Researcher: The target is a bacterial protein, the Wzt C-terminal domain-containing protein, and the binder is a nanobody.
Target sequence: MASSVSKETKQSKDLKLELLYTLFCDDVRLEVGNKLSLMGVFQNIMVQQLPVSLIKFAVVNHWQGEGEYLSEVRILTPDRKLPVVVSQPTRFEIASRGFADNISFFVNVTFPSAGEYWVQTLINSNLFDEQPLTITDGRESPPMGSSDVVH
Starting nanobody, numbered straight along the chain: EVQLVESGGGLVQPGGSLRLSCAASGRTFSSYIMAWFRQAPGQEREFVAGISRDGVLTLYADSVRGRFTNSRDNSKNTLYLQMNSLRAEDTAVYYCAALEGGRALIIPLGRGSYYWGQGTLVTVSS

Here is the predicted structure of the unmutated complex.
Amino acid sequence: MASSVSKETKQSKDLKLELLYTLFCDDVRLEVGNKLSLMGVFQNIMVQQLPVSLIKFAVVNHWQGEGEYLSEVRILTPDRKLPVVVSQPTRFEIASRGFADNISFFVNVTFPSAGEYWVQTLINSNLFDEQPLTITDGRESPPMGSSDVVH
Amino acid sequence: EVQLVESGGGLVQPGGSLRLSCAASGRTFSSYIMAWFRQAPGQEREFVAGISRDGVLTLYADSVRGRFTNSRDNSKNTLYLQMNSLRAEDTAVYYCAALEGGRALIIPLGRGSYYWGQGTLVTVSS
């Protein structure tokens, strides 16, 4: 039996890249010196109707490392089968032992249903990280109580 | 690839106004997210304003918000920066930048994969 499988294939490009955080927020302000202020940080959104469209929000990735990379951010439905929104692949670079920020603004994104959506960050077309974004239907109160009073 | 040429820089007194233009040629202008950056002597290049492909989403550095207006005319392949209430600290070389984009407005603050113009000098001095 062929037991001579080479271990040299393991010498692929070593990624010196760490994702220190990913945050979702309503807006980003860029301060003097390219510093960031993240406005309205969230992990879930309560809505009064579905489907719902978010007018604008941001996904912020904060990186440490070195090298050049292609980054993509996409949001998938809870079953991970369909994209809700995707960004274009975007090249970024980090100087040796440096930091980088990627700000991805999305506009008019429609969420068809409540659930845990998946915000994925890809590096060089490979899944690097994913975080849940929860859309909660604020109309999930007891169905009979409030319907007895119509105004 | 896209070629970018800035114009409209010059000398202006504090409180004055300038309008910068960035003419694009080459690849389709409407496929790019567009941005303005500036660089003062001895400083790192800093973000000023960004605008989505369709012009609907804009982002401004806090130091210029309310004073500068970024806009685009895709029929003329031109990006504009209207600068009002200019201050001495606005003195810099202003660069037009283009990034291929989709529905998202993506602003890499590191180096990014921007196509850059040559820059236009704005001097605010009394």
Every structure and outcome discussed here is computed by a structure prediction model; none has been tested at the bench.

Researcher: Take T58N/L59S/I107L/G110M first. In CDR2, Thr58 has no lasting contact and Leu59 rests on the target's Leu30 and Phe105. In CDR3, Ile107 pairs backbone to backbone with the target's Ile103, and Gly110 just grazes Asp101. What does this mutant do?

Modeller: It is expected to hurt, so the starting design stays the incumbent. The model doesn't settle on a placement for any of the four new side chains. One possible reason is that Ser59 is too small and polar to replace leucine's oily contact, but the four replacements came together and none can be blamed alone.

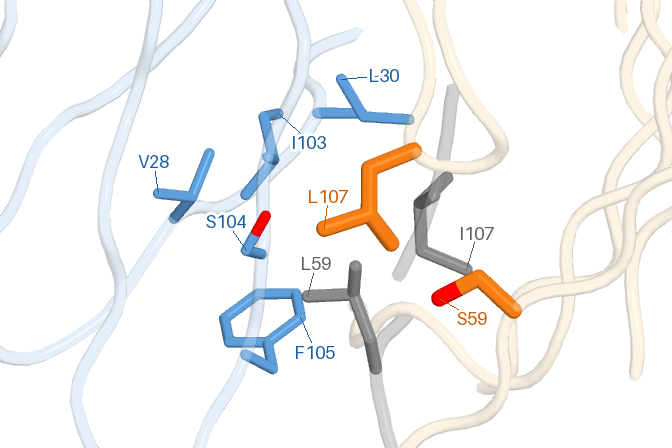
Close-up of I107L and L59S with the target's Val28, Leu30, Ile103, Ser104 and Phe105; old side chains are gray, new ones orange and target residues blue. Here and below, any dashes link polar atoms that lie close in one sampled model; a bond that most other predictions lack is treated as absent in the text.

Researcher: Next, L59H/L99Q/I106N/P108N. Leu59 is as before. The other three sit in CDR3: Leu99 lies on the target's Thr90, Ile106 covers Ser87, Thr90 and Ser104, and Pro108 lightly brushes Thr90, Arg91, Asp101 and Asn102.

Modeller: This mutant is expected to help a great deal, and it becomes the incumbent with all four replacements. His59 hydrogen-bonds to the backbone of the target's Val28 and still touches Phe105. Gln99 stays on Thr90, Asn106 bonds to Ser104, and Asn108 bonds to Thr90 and to the backbone of Arg91. The likely reason is that polar side chains suit the polar groups here better than oily ones, though the shares of the four can't be separated.

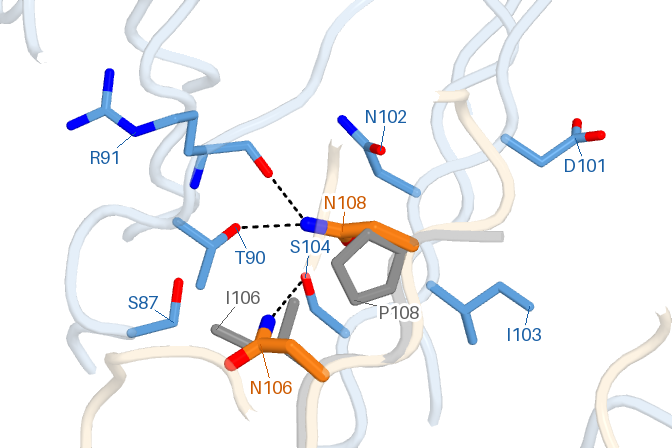
Close-up of I106N and P108N with the target's Ser87, Thr90, Arg91, Asp101, Asn102, Ile103 and Ser104.

Researcher: Now R111K, late in CDR3. Arg111 forms a salt bridge and a backbone pairing with the target's Glu93, and its side chain lies against Ala95.

Modeller: It is expected to make little difference, and the incumbent stays. Lys111 keeps the backbone pairing but shows neither the salt bridge nor the Ala95 contact. Perhaps the side chain's contacts matter less here than the backbone's.

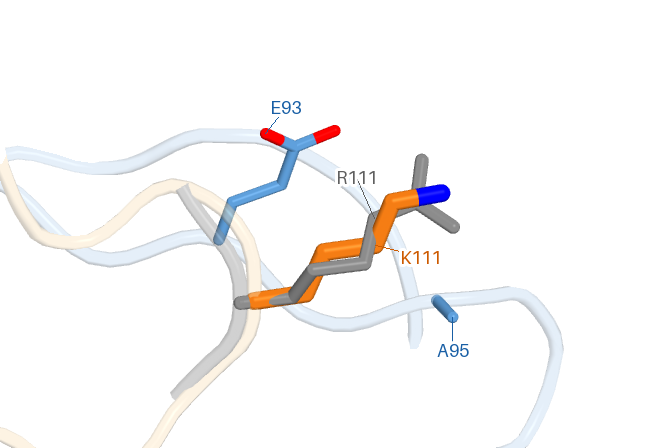
Close-up of R111K with the target's Glu93 and Ala95.

Researcher: What about L105V, in the middle of CDR3? The binder's Leu105 packs against the target's Phe105 and pairs with it through the backbone.

Modeller: That one is expected to hurt badly; the incumbent holds. Val105 has no reliable placement in the model. Valine is oily too, but shorter, so it may fill the space beside the aromatic ring less well.

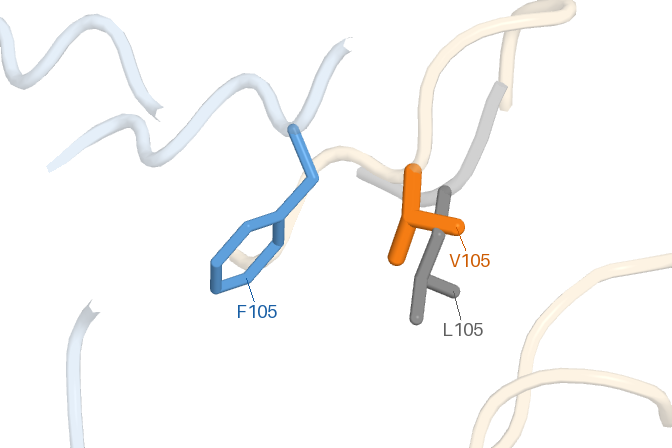
Close-up of L105V with the target's Phe105.

Researcher: And H59T/L105M/N106R/L109I? His59 bonds to the Val28 backbone and touches Phe105, Leu105 is as just described, and Asn106 bonds to Ser104 and touches Thr90. Leu109, also in CDR3, packs on the target's Leu30, Asn34 and Asp101 and pairs with Asp101 through the backbone.

Modeller: Together they are expected to hurt badly, so none is kept. Thr59 loses the bond to Val28, while Met105 and Ile109 repeat the old contacts. Arg106 actually gains partners, bonding to Ser71, Thr90 and Ser104. The contacts don't explain so large a drop, and the mutant can't say which replacement is responsible.

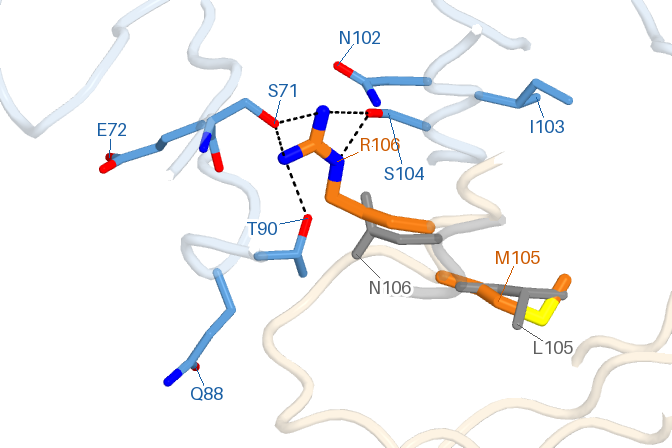
Close-up of N106R and L105M with the target's Ser71, Glu72, Gln88, Thr90, Asn102, Ile103 and Ser104.

Researcher: Back to position 105 alone, with L105K. The incumbent still has leucine there, against the target's Phe105.

Modeller: Lysine is expected to hurt badly as well, and the incumbent is unchanged. The model finds no dependable position for Lys105. A charged side chain is probably a poor partner for an oily aromatic ring.

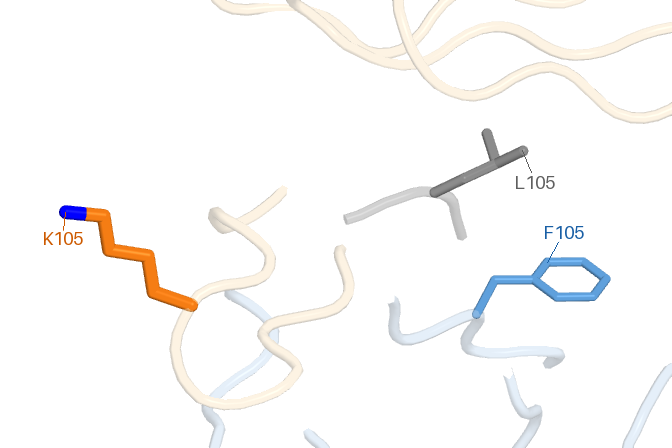
Close-up of L105K, the mutant laid onto the incumbent's pose, with the target's Phe105.

Researcher: Then R111P, at the position where Arg111 has its salt bridge and backbone pairing with Glu93 and its contact with Ala95.

Modeller: This replacement is expected to hurt, and arginine stays. Pro111 keeps no lasting contact with the target. Proline has no backbone N–H to offer, which may be why the pairing that Lys111 preserved is gone.

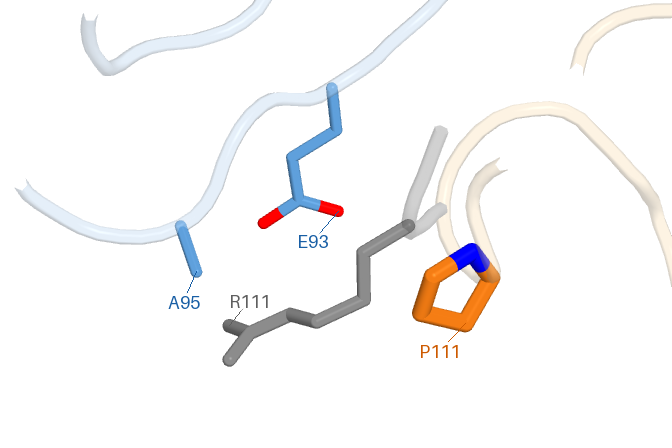
Close-up of R111P with the target's Glu93 and Ala95.

Researcher: Consider L57M/H59L/L105F/G110S. Leu57, in CDR2, packs on the target's Val107. His59 and Leu105 have the contacts already given, and Gly110 only skims Glu93 and Ala100.

Modeller: The mutant is expected to hurt badly, and the incumbent stands. Met57 adds Lys56, Leu59 swaps the Val28 bond for contact with Leu30, Phe105 keeps its predecessor's contacts, and Ser110 bonds to the Glu93 backbone. Elsewhere, the binder's Glu46 loses its bond to the backbone of Gly33, and Ile107 loses its contact with Ile103. Those losses may contribute, but no single replacement can be singled out.

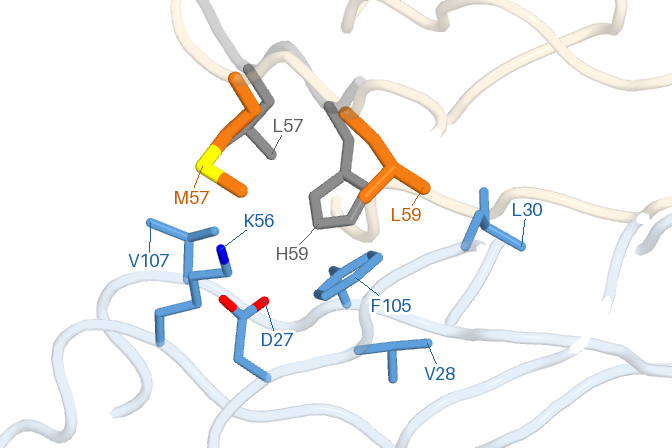
Close-up of H59L and L57M with the target's Asp27, Val28, Leu30, Lys56, Phe105 and Val107.

Researcher: Position 57 by itself, then: L57I, where leucine touches Val107.

Modeller: It is expected to help, and Ile57 joins the incumbent. The contact with Val107 looks the same as before, so the contacts don't show where the gain comes from. Both side chains are oily, as suits a valine neighbor.

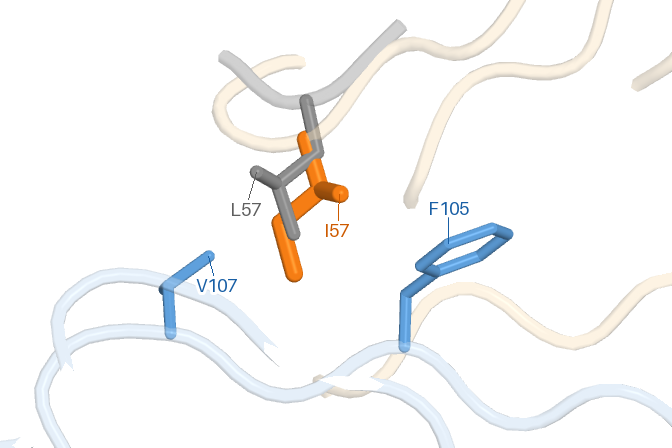
Close-up of L57I with the target's Phe105 and Val107.

Researcher: A104S/L105I/N108T/R111Y changes four CDR3 residues. Ala104 touches the target's Phe106, Leu105 packs on Phe105, Asn108 bonds to Thr90, Asn102 and the Arg91 backbone, and Arg111 engages Glu93.

Modeller: That is expected to hurt badly, so all four are dropped. None of the new side chains has a trustworthy placement. Losing arginine's positive charge beside Glu93 might contribute, but the four changes can't be told apart.

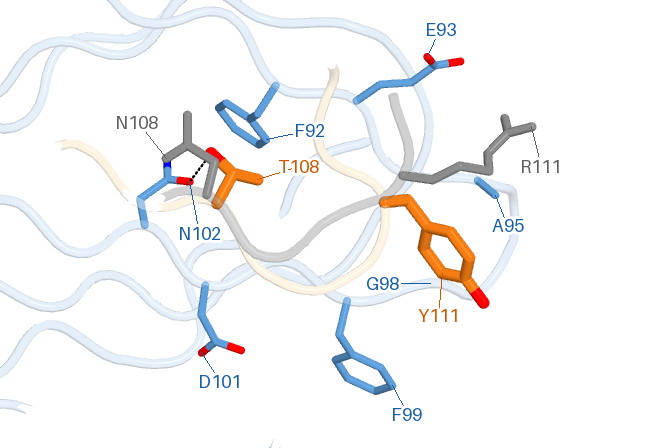
Close-up of N108T and R111Y with the target's Phe92, Glu93, Ala95, Gly98, Phe99, Asp101 and Asn102.

Researcher: R53W is in CDR2, where Arg53 has no lasting contact with the target. Does a large aromatic find something to hold?

Modeller: No. The mutant is expected to hurt badly, and Arg53 remains. Trp53 has no lasting contact either, and the contacts offer no explanation for the drop.

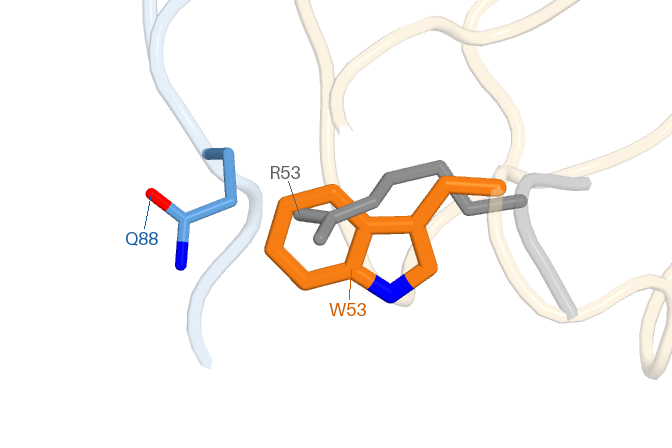
Close-up of R53W with the target's Gln88.

Researcher: And G110Y? Gly110 has only a light touch on Glu93 and Ala100.

Modeller: It is expected to hurt badly; the incumbent keeps glycine. Tyr110 does gain contacts, with Glu93, Ile94 and Ala95. In exchange, Arg111 loses its backbone pairing with Glu93 and Asn108 its bond to Thr90. The bulky side chain probably pushes its neighbors out of place.

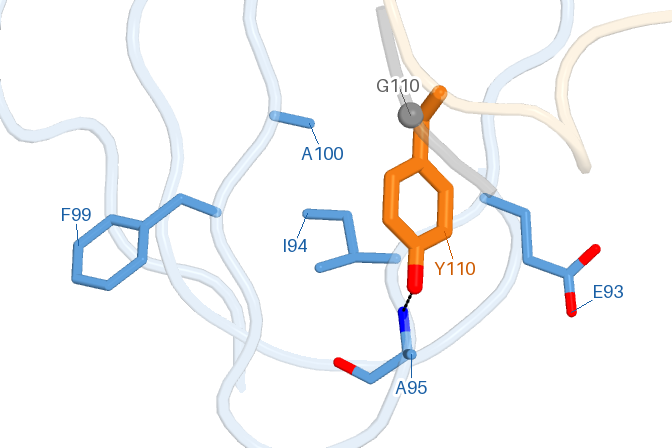
Close-up of G110Y with the target's Glu93, Ile94, Ala95, Phe99 and Ala100.

Researcher: S52N/I57L/H59L/N108I mixes the loops. In CDR2, Ser52 has no lasting contact, Ile57 touches Val107, and His59 bonds to the Val28 backbone. In CDR3, Asn108 bonds to Thr90, Asn102 and the Arg91 backbone.

Modeller: This mutant is expected to hurt badly, and nothing is carried forward. Asn52 still touches nothing, while Leu57 and Leu59 gain oily contacts. Ile108 packs on Thr90, Phe92 and Asn102 but cannot hydrogen-bond through its side chain. Losing polar bonds at 59 and 108 is a plausible cause, though the replacements came as a set.

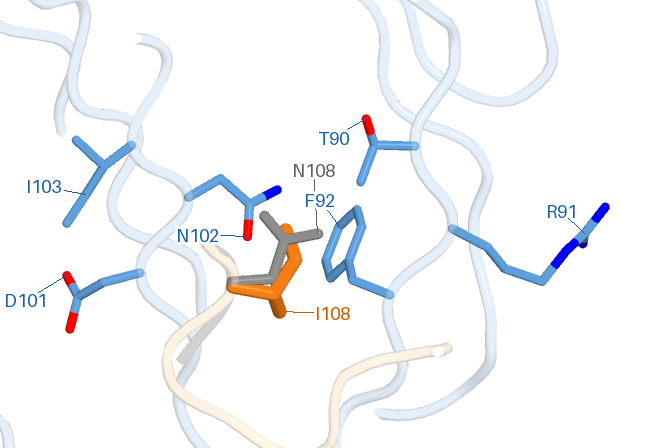
Close-up of N108I with the target's Thr90, Arg91, Phe92, Asp101, Asn102 and Ile103.

Researcher: Y115F, at the end of CDR3, removes one hydroxyl. Tyr115 makes only slight contact with the target's Arg91.

Modeller: It is expected to change almost nothing, and tyrosine stays. Phe115 has no lasting contact, so little seems to depend on this side chain.

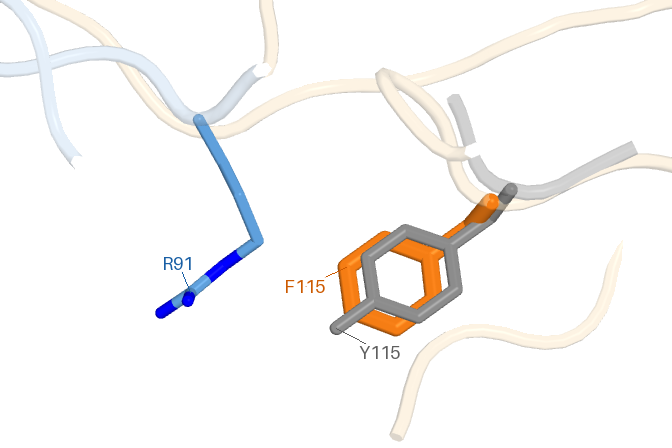
Close-up of Y115F with the target's Arg91.

Researcher: R103G, then. Arg103 is in CDR3 but has no lasting contact with the target.

Modeller: The replacement is expected to help, and Gly103 enters the incumbent. Gly103 itself comes only lightly near Ser87, Phe105 and Phe106. Around it, Gly102 now pairs with the backbone of Gln88, Gln99 bonds to Thr90, and Glu100 bonds to Thr90 through its own backbone. Some packing by Ala104 and Asn106 is lost. Removing a long side chain may let the loop settle closer.

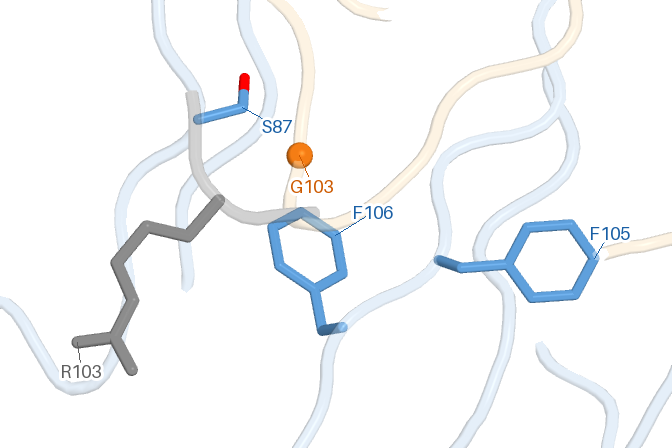
Close-up of R103G, the old binder laid onto the new pose, with the target's Ser87, Phe105 and Phe106.

Researcher: And N106Y? Asn106 bonds to the target's Ser104 and packs on it.

Modeller: Tyrosine is expected to hurt badly, so Asn106 stays. Tyr106 touches Thr90, Asn102 and Ser104 and bonds to Asn102, but the bonds from Gln99 and Asn108 to Thr90 disappear. Its size likely disturbs the polar contacts around it.

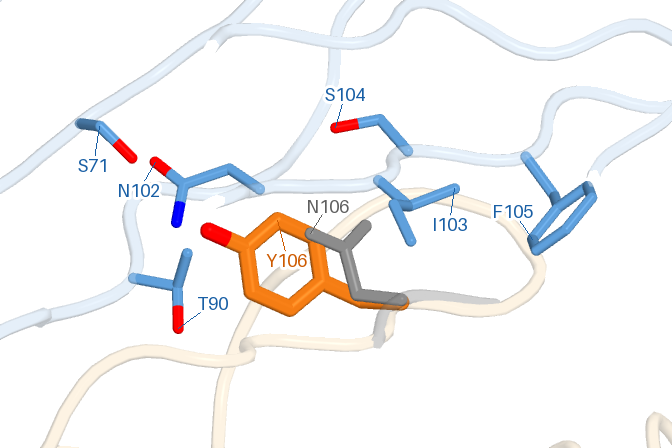
Close-up of N106Y with the target's Ser71, Thr90, Asn102, Ile103, Ser104 and Phe105.

Researcher: Which design is best overall?

Modeller: The incumbent that gained R103G. It differs from the start by L57I/L59H/L99Q/R103G/I106N/P108N, and it is expected to be far better.
Final nanobody: EVQLVESGGGLVQPGGSLRLSCAASGRTFSSYIMAWFRQAPGQEREFVAGISRDGVITHYADSVRGRFTNSRDNSKNTLYLQMNSLRAEDTAVYYCAAQEGGGALNINLGRGSYYWGQGTLVTVSS

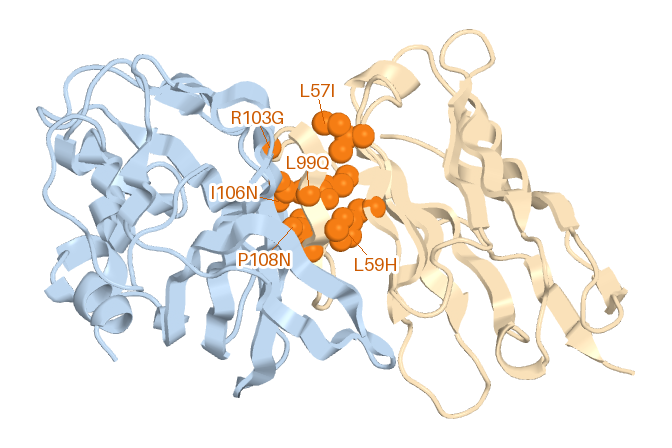
The whole final complex, with the target pale blue, the binder pale orange and the side chains that differ from the start shown as orange spheres.

Researcher: So what does this target want from a binder?

Modeller: The predictions favor an oily center with polar contacts around it. At the center, the binder's Leu105 meets the target's Phe105. Valine or lysine alone is expected to hurt badly there; isoleucine, methionine and phenylalanine appear only in losing sets, so their own effects are unknown.

Around Thr90 and Ser104, the predictions favor modest polar side chains: Gln99, Asn106 and Asn108. Tyrosine at 106 is a clear thing to avoid, while the alternatives at 108 were never tried alone. His59 seems to suit the edge near Val28, with the same doubt, and Ile57 is favored over leucine beside Val107.

Researcher: And the rest of CDR3?

Modeller: Keep it slim and its backbone free to pair. Glycine is favored at 103 over arginine, and at 110 over tyrosine. At 111, arginine and lysine look equivalent, but proline loses the pairing with Glu93. Trp53 is also best avoided, for reasons the contacts don't reveal. More contacts alone are no guide: several mutants gain them and are still expected to hurt.